The target is a Micromonosporaceae protein with a peptidase S24/S26A/S26B/S26C domain. Its site combines exposed strand edges and a hydrophobic patch with a few charged side chains. Structures and outcomes here were all computed, with no affinity measured.

Target sequence: MTIPADQDPDDELALPEALVGHGTLFALTVRGDSMIGAAIRDGDIVVVRRQQTADSGDIVAALVDGETTVAGYRVRDGRAELVPRNPAYDAIPGEGAEILGKVVSVVRRI

Starting nanobody, numbered sequentially like the target: QVQLQESGGGLVQAGGSLRLSCAASGSLSSNYSMGWYRQAPGKQREFVAISSPRIRIYAGSVKGRFTISRDNAKNTVYLQMNSLEPEDTAVYYCNVVQSGDDYWGQGTQVTVSA

Predicted complex (target, then binder):
């Protein structure tokens, strides 16, 4: 087994099929502190299963005003909202957001 | 617009090794995930591995036998497949995800004979 000389290995993770399902995965670096109440901090990596819908209680990656945001997903009175896990931030109406996928893992190097 | 080109598939005996390559070109962002999925005849496509700028992720069934690596200067991902088994026989597809969009290659056949 050979690791390319011009790249350092990053962290490694194995995921069971049940988490992946039949969708594709991507990873994002978290920026900012809007999710500290869910123990997701600036610089963490979130692994996202690509999907266009979510269930209430999921943590999602979503496109809001052209920017990717990580937030809780909540349905109240038939309306979807993106809910930061930090009291300093307001909920975002789901109508203006495109769900990119569900966060299935959070990875932090300490 | 992202274009993907796989190479490196072929026929190999059980216990052997192959190295797949996938080069990406076109409008790539600085933060994308590249990886491999496979589909055997009569089965659904399944995840094999991805590499993003900071992390490598494997299906449990291939961890320890397969290694993904990435050459960022060439926008190319590699899959080193060791200790191959007949159950690894499939078409292997390269995939890029950026900004929530999928891009797929045409696939490369890997056949592992007993």
């Amino acid at each position: 087994m050979t690791i390319p000389a011009d790249q350092d290995p990053d962290d490694e993770l194995a995921l069971p099929e049940a988490l992946v399902g039949h969708g594709t995965l991507f990873a994002l670096t978290v920026r900012g502190d809007s999710m500290i109440g869910a123990a997701i901090r600036d610089g963490d990596i979130v692994v996202v299963r690509r999907q266009q819908t979510a269930d209430s209680g999921d943590i999602v990656a979503a496109l809001v005003d052209g920017e990717t945001t990580v937030a809780g997903y909540r349905v109240r009175d038939g309306r979807a909202e993106l809910v930061p896990r930090n009291p300093a931030y307001d909920a975002i109406p789901g109508e203006g957001a495109e769900i990119l996928g569900k966060v299935v893992s959070v990875v932090r190097r300490i | 617009q992202v274009q993907l080109q796989e190479s490196g598939g072929g026929l190999v005996q059980a216990g052997g090794s192959l190295r797949l390559s996938c080069a990406a070109s076109g409008s790539l962002s600085s933060n994308y995930s590249m990886g491999w999925y496979r589909q055997a005849p009569g089965k659904q496509r399944e995840f094999v591995a991805i590499s993003s700028p900071r992390i490598r992720i494997y299906a449990g069934s291939v961890k320890g036998r397969f290694t993904i690596s990435r050459d960022n200067a060439k926008n190319t991902v590699y899959l080193q497949m060791n200790s191959l088994e007949p159950e690894d026989t499939a078409v292997y597809y390269c995939n890029v995800v950026q900004s929530g969009d999928d891009y797929w290659g045409q696939g490369t056949q890997v056949t592992v004979s007993a």

In the starting model, the binder's CDR2 paired backbone to backbone with target D11, L13 and L15. Its framework covered target V20, H22, T24 and L25, while CDR1 and CDR3 met F26, A27 and R50. Each variant was made on the parent sequence, meaning the best design so far.

With Y58F in CDR2, the parent sequence was predicted to be the better binder. Phenylalanine kept tyrosine's contact with target E12 and its backbone bonds to L13 and L15, so the local contacts did not explain the loss.

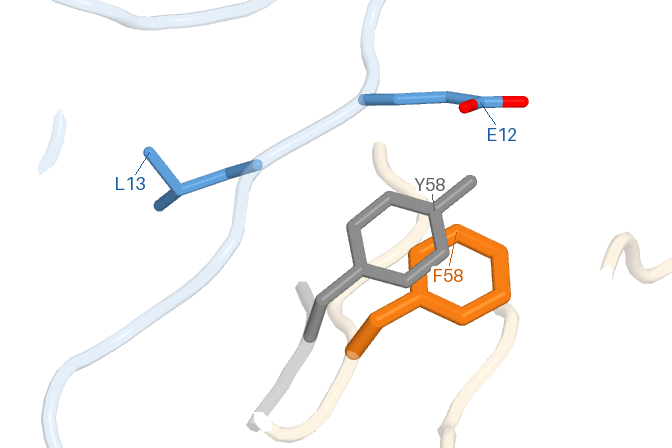
Y58F beside target E12 and L13, with the old side chain gray, the new one orange and target residues blue. Here and below, any dashes link polar atoms that lie close in one sampled model; only those that persist from model to model count as bonds in the text.

I57T greatly loosened the predicted hold, leaving no reliable binding pose. This CDR2 isoleucine had nestled against target L13, L15 and V47, a greasy patch probably ill suited to a smaller, polar threonine.

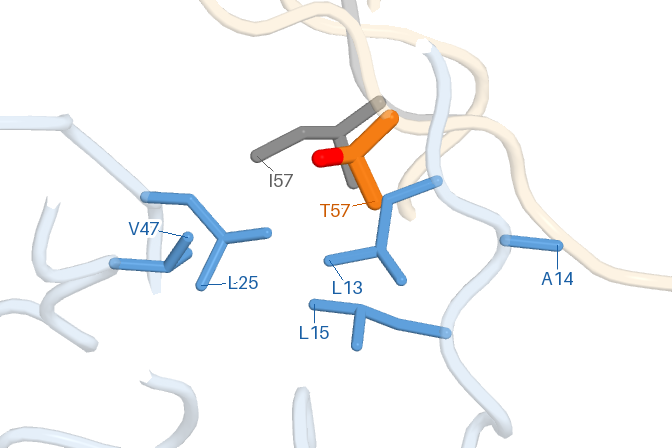
I57T overlaid on the earlier pose, near target L13, L15 and V47.

S33G/S52H/R54N/I55V was followed by a severe impairment of predicted binding. In CDR1, S33 had hydrogen-bonded to the target's A27 backbone, while in CDR2, R54 had bonded to G43 and I55 had touched D11, I45 and V107. Without a dependable pose, no single edit could be blamed.

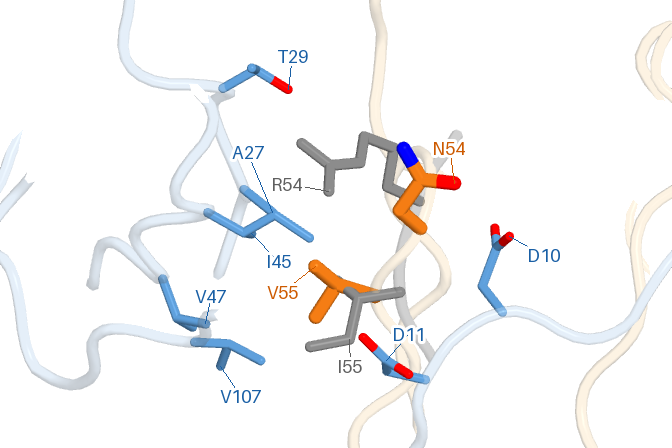
I55V and R54N overlaid on the earlier pose, near target D11, I45 and V107.

V97M in CDR3 left the parent sequence far ahead in predicted binding. Valine had rested on target F26, and the variant could not be placed confidently. A short, branched side chain may fit there better than a long, flexible one.

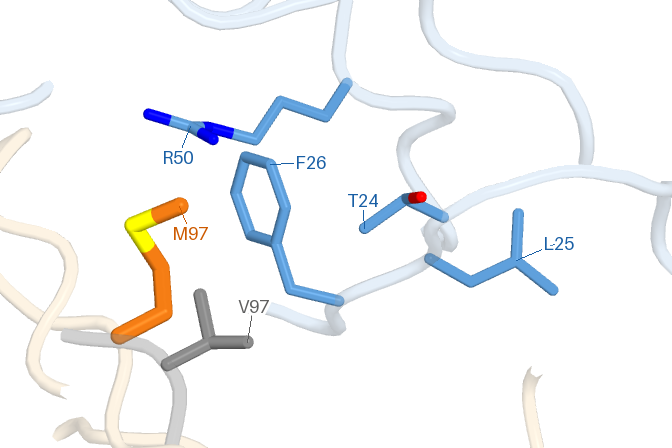
V97M near target F26.

With S52P/Y58D/G100I/D101I, the modelled hold weakened drastically and no convincing pose emerged. Binder Y58 had lain against target E12, which aspartate might repel, and G100 had bonded to target R50 through its backbone. Either change could have contributed, as could the others.

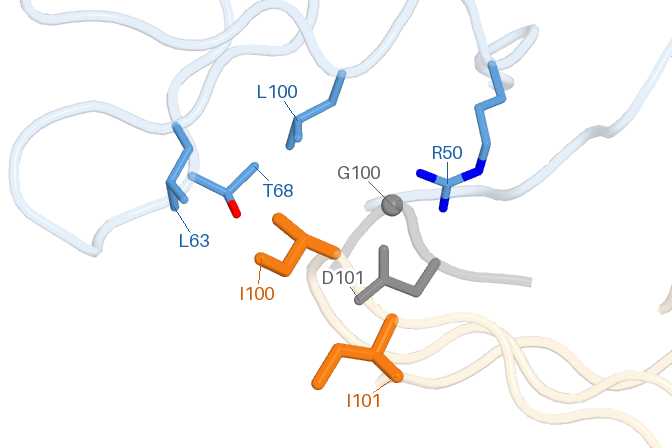
G100I and D101I near target R50, L63 and L100.

Y58R enhanced predicted binding and became the parent sequence. Arginine preserved the backbone pairing, added a salt bridge to target E12 and touched A14, which binder K63 no longer did. Placing a positive charge beside the glutamate plausibly explained the gain.

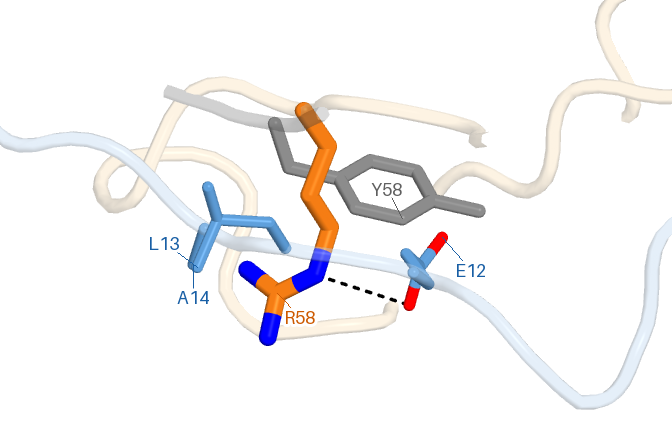
Y58R beside target E12, L13 and A14.

D102E in CDR3 roughly matched the parent sequence in predicted binding and was not kept. Both acids hydrogen-bonded to target T24 and formed a salt bridge with R50, so the extra length seemed to matter little.

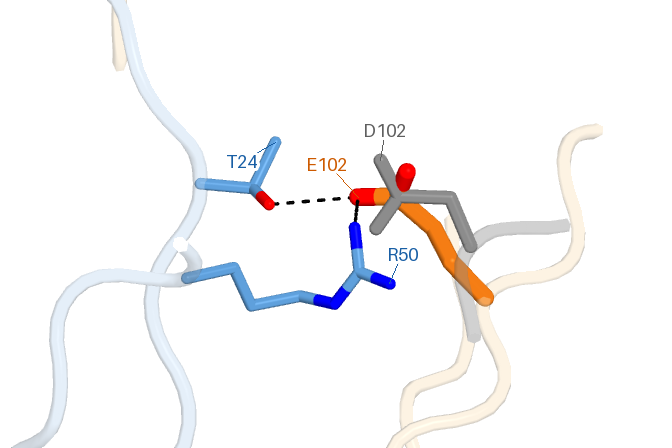
D102E beside target T24 and R50.

With S51Y/P53S/R54Y/S99D, the predicted hold loosened. Binder S51 had bonded to target D8, and R54 to T29 and G43, but neither tyrosine made a firm contact. Binder S52 and S53 gained bonds to the target's A27 backbone while S33 lost its own, apparently an inadequate trade.

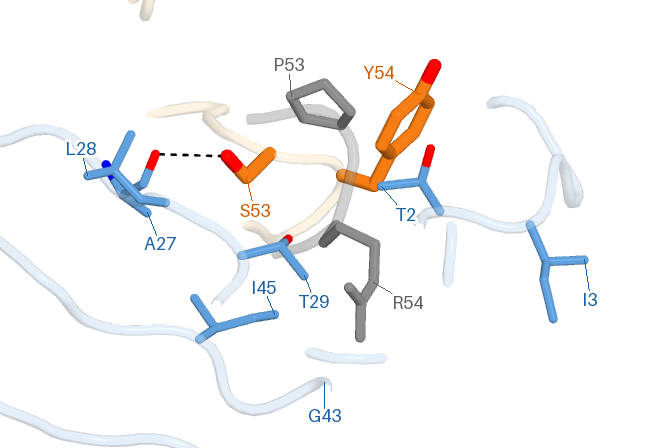
R54Y and P53S near target A27, T29, G43 and I45.

S33Q/I55T/R56P/S99K sharply impaired predicted binding, with no trustworthy pose. Binder R56 had supplied a salt bridge to target E12 and backbone bonds to D11 and L13. Proline lacks both the charge and the backbone NH, making it a likely but unproven culprit.

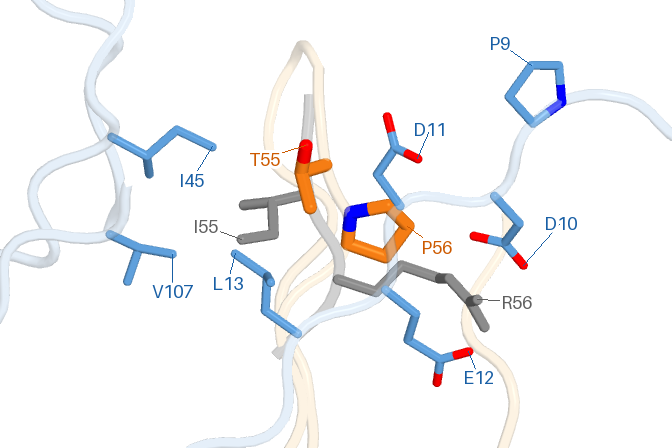
R56P and I55T near target D11, E12, L13 and I45.

S33G alone made a weaker predicted binder than the parent sequence. Serine had touched target F26 and bonded to the A27 backbone, whereas glycine made no lasting contact. That suggested a real role for the small hydroxyl side chain.

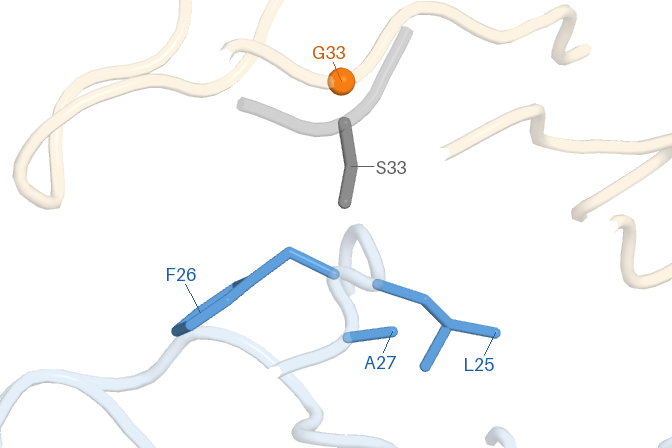
S33G beside target F26 and A27.

With S33W/P53R/R56D/D102Q, the computed hold became far looser and the pose uncertain. The edits removed the binder charges that had paired with target E12 and R50, and put a bulky ring where serine had met A27. Their effects could not be separated.

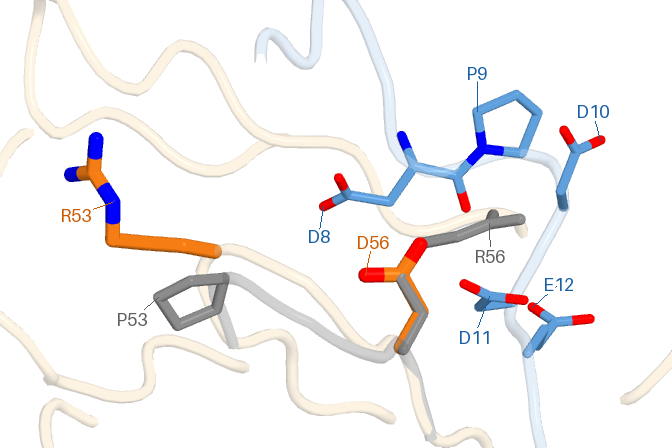
R56D and P53R overlaid on the earlier pose, near target D8, D10, D11 and E12.

G100N in CDR3 impaired predicted binding. Asparagine touched target E98, the backbone bond to R50 passed from binder G100 to S99, and D102 lost its snug fit against T24. Glycine may have allowed a better loop shape.

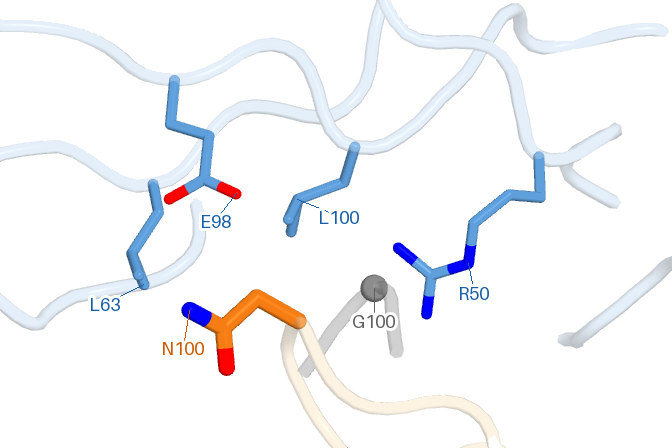
G100N near target R50 and E98.

V97K was expected to bind far less well than the parent sequence and gave no credible pose. Like methionine, lysine put a longer, unbranched chain where valine had met target F26, and its charge may have suited that aromatic surface poorly.

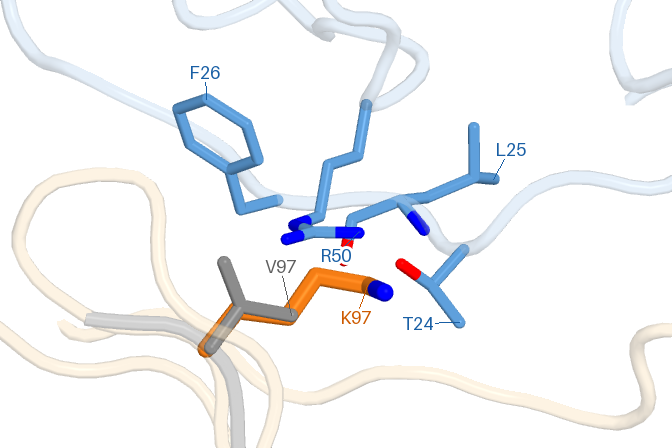
V97K overlaid on the earlier pose, near target F26 and R50.

With R54D, the predicted hold slackened. Aspartate retained contacts with target T29 and I45 and gained a backbone bond to R109, but lost arginine's bond to the G43 backbone. Tyrosine had also lacked that bond, so arginine's reach as a donor may have mattered.

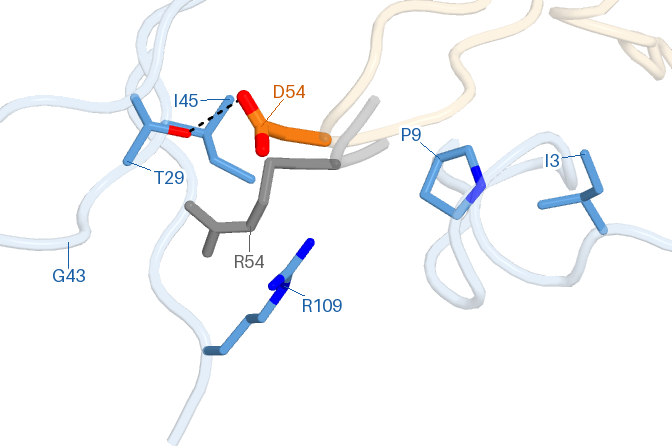
R54D near target T29, G43, I45 and R109.

S52A in CDR2 improved predicted binding and was carried forward alongside Y58R. Serine had only grazed target A27, alanine only grazed A27 and D10, and binder I55 lost contact with D11. These contacts offered no clear reason for the gain.

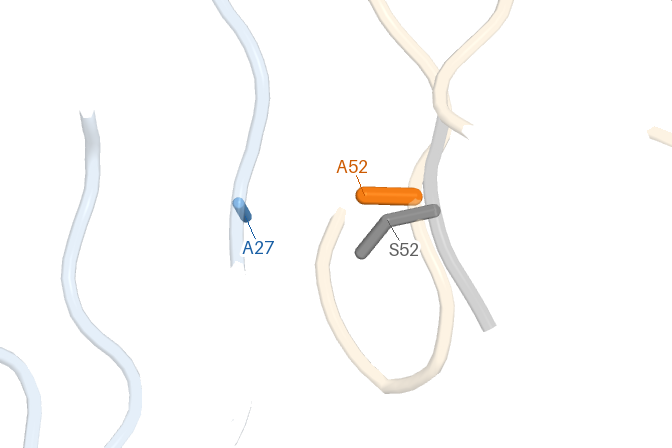
S52A beside target A27.

S33P/I55V/R56K/I57K fell far behind the parent sequence in predicted binding, with no reliable pose. Proline removed the hydroxyl near target A27, and lysine replaced the isoleucine that had met target L15 and V47. Burying a charge there was probably costly, though this was not tested alone.

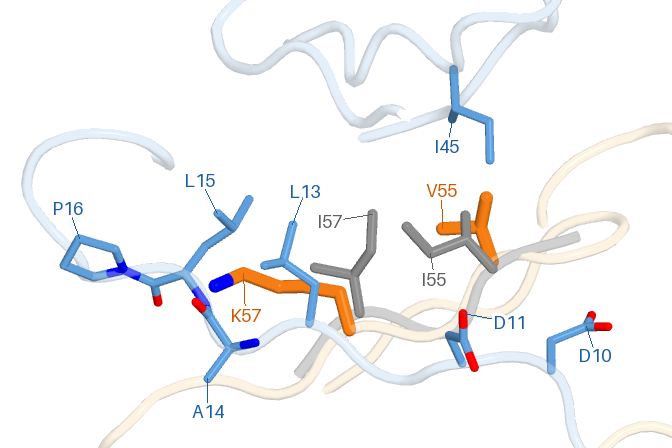
I55V and I57K overlaid on the earlier pose, near target L13, L15 and I45.

With S33T/I55Y/R58Y/D101V, the predicted hold tightened, and all these edits were kept. Binder Y55 retained isoleucine's contacts with target I45 and V107, added D11 and L13, and hydrogen-bonded to the R109 backbone. T33 preserved serine's contacts, and V101, like aspartate, hardly reached target R50. Restoring Y58 gave up that position's salt bridge to target E12, and binder I57 lost contact with V47. The broader reach of Y55 was a plausible source of the gain, but no variant isolated it.

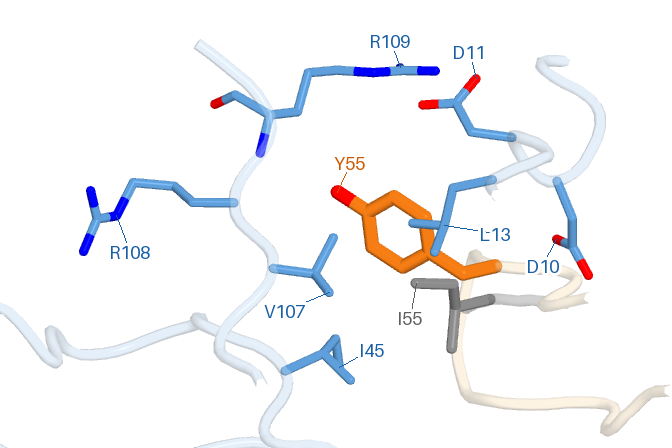
I55Y among target D11, L13, I45, V107 and R109.

That variant was the best overall, predicted to bind far better than the start and with a confidently modelled interface. Its net edits were S33T/S52A/I55Y/D101V.

Final sequence: QVQLQESGGGLVQAGGSLRLSCAASGSLSSNYTMGWYRQAPGKQREFVAISAPRYRIYAGSVKGRFTISRDNAKNTVYLQMNSLEPEDTAVYYCNVVQSGVDYWGQGTQVTVSA

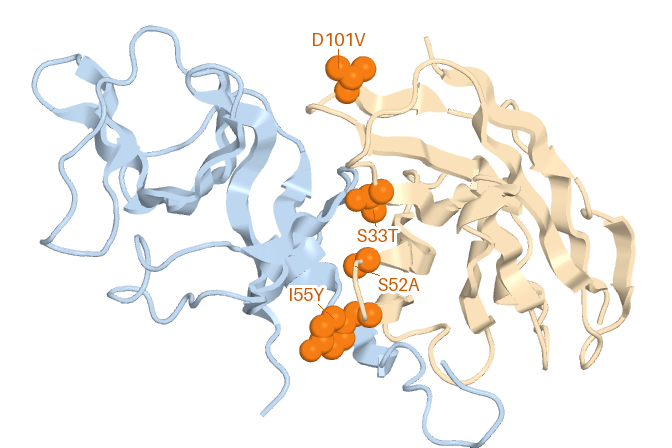
The final complex, with the target pale blue, the binder pale orange and side chains that differ from the start as orange spheres.

For this target, the predictions favored a CDR2 paired with the D11 to L15 strand. On the binder, that meant hydrophobic I57 against target L13 and L15, R56 beside E12, and R54 reaching the G43 backbone. Position 55 accommodated a tyrosine spanning target I45 and V107, position 58 suited tyrosine or arginine, and alanine beat serine at 52.

Elsewhere they favored serine or threonine at binder position 33 near target A27, compact V97 on F26, glycine at 100, and either acid at 102 facing T24 and R50. Framework Y37, Q44, F47 and W104 covered the target's V20 to L25 stretch but were never varied. The clearest things to avoid were a polar replacement for I57 and long side chains at 97, with smaller predicted penalties for G33, D54, F58 and N100.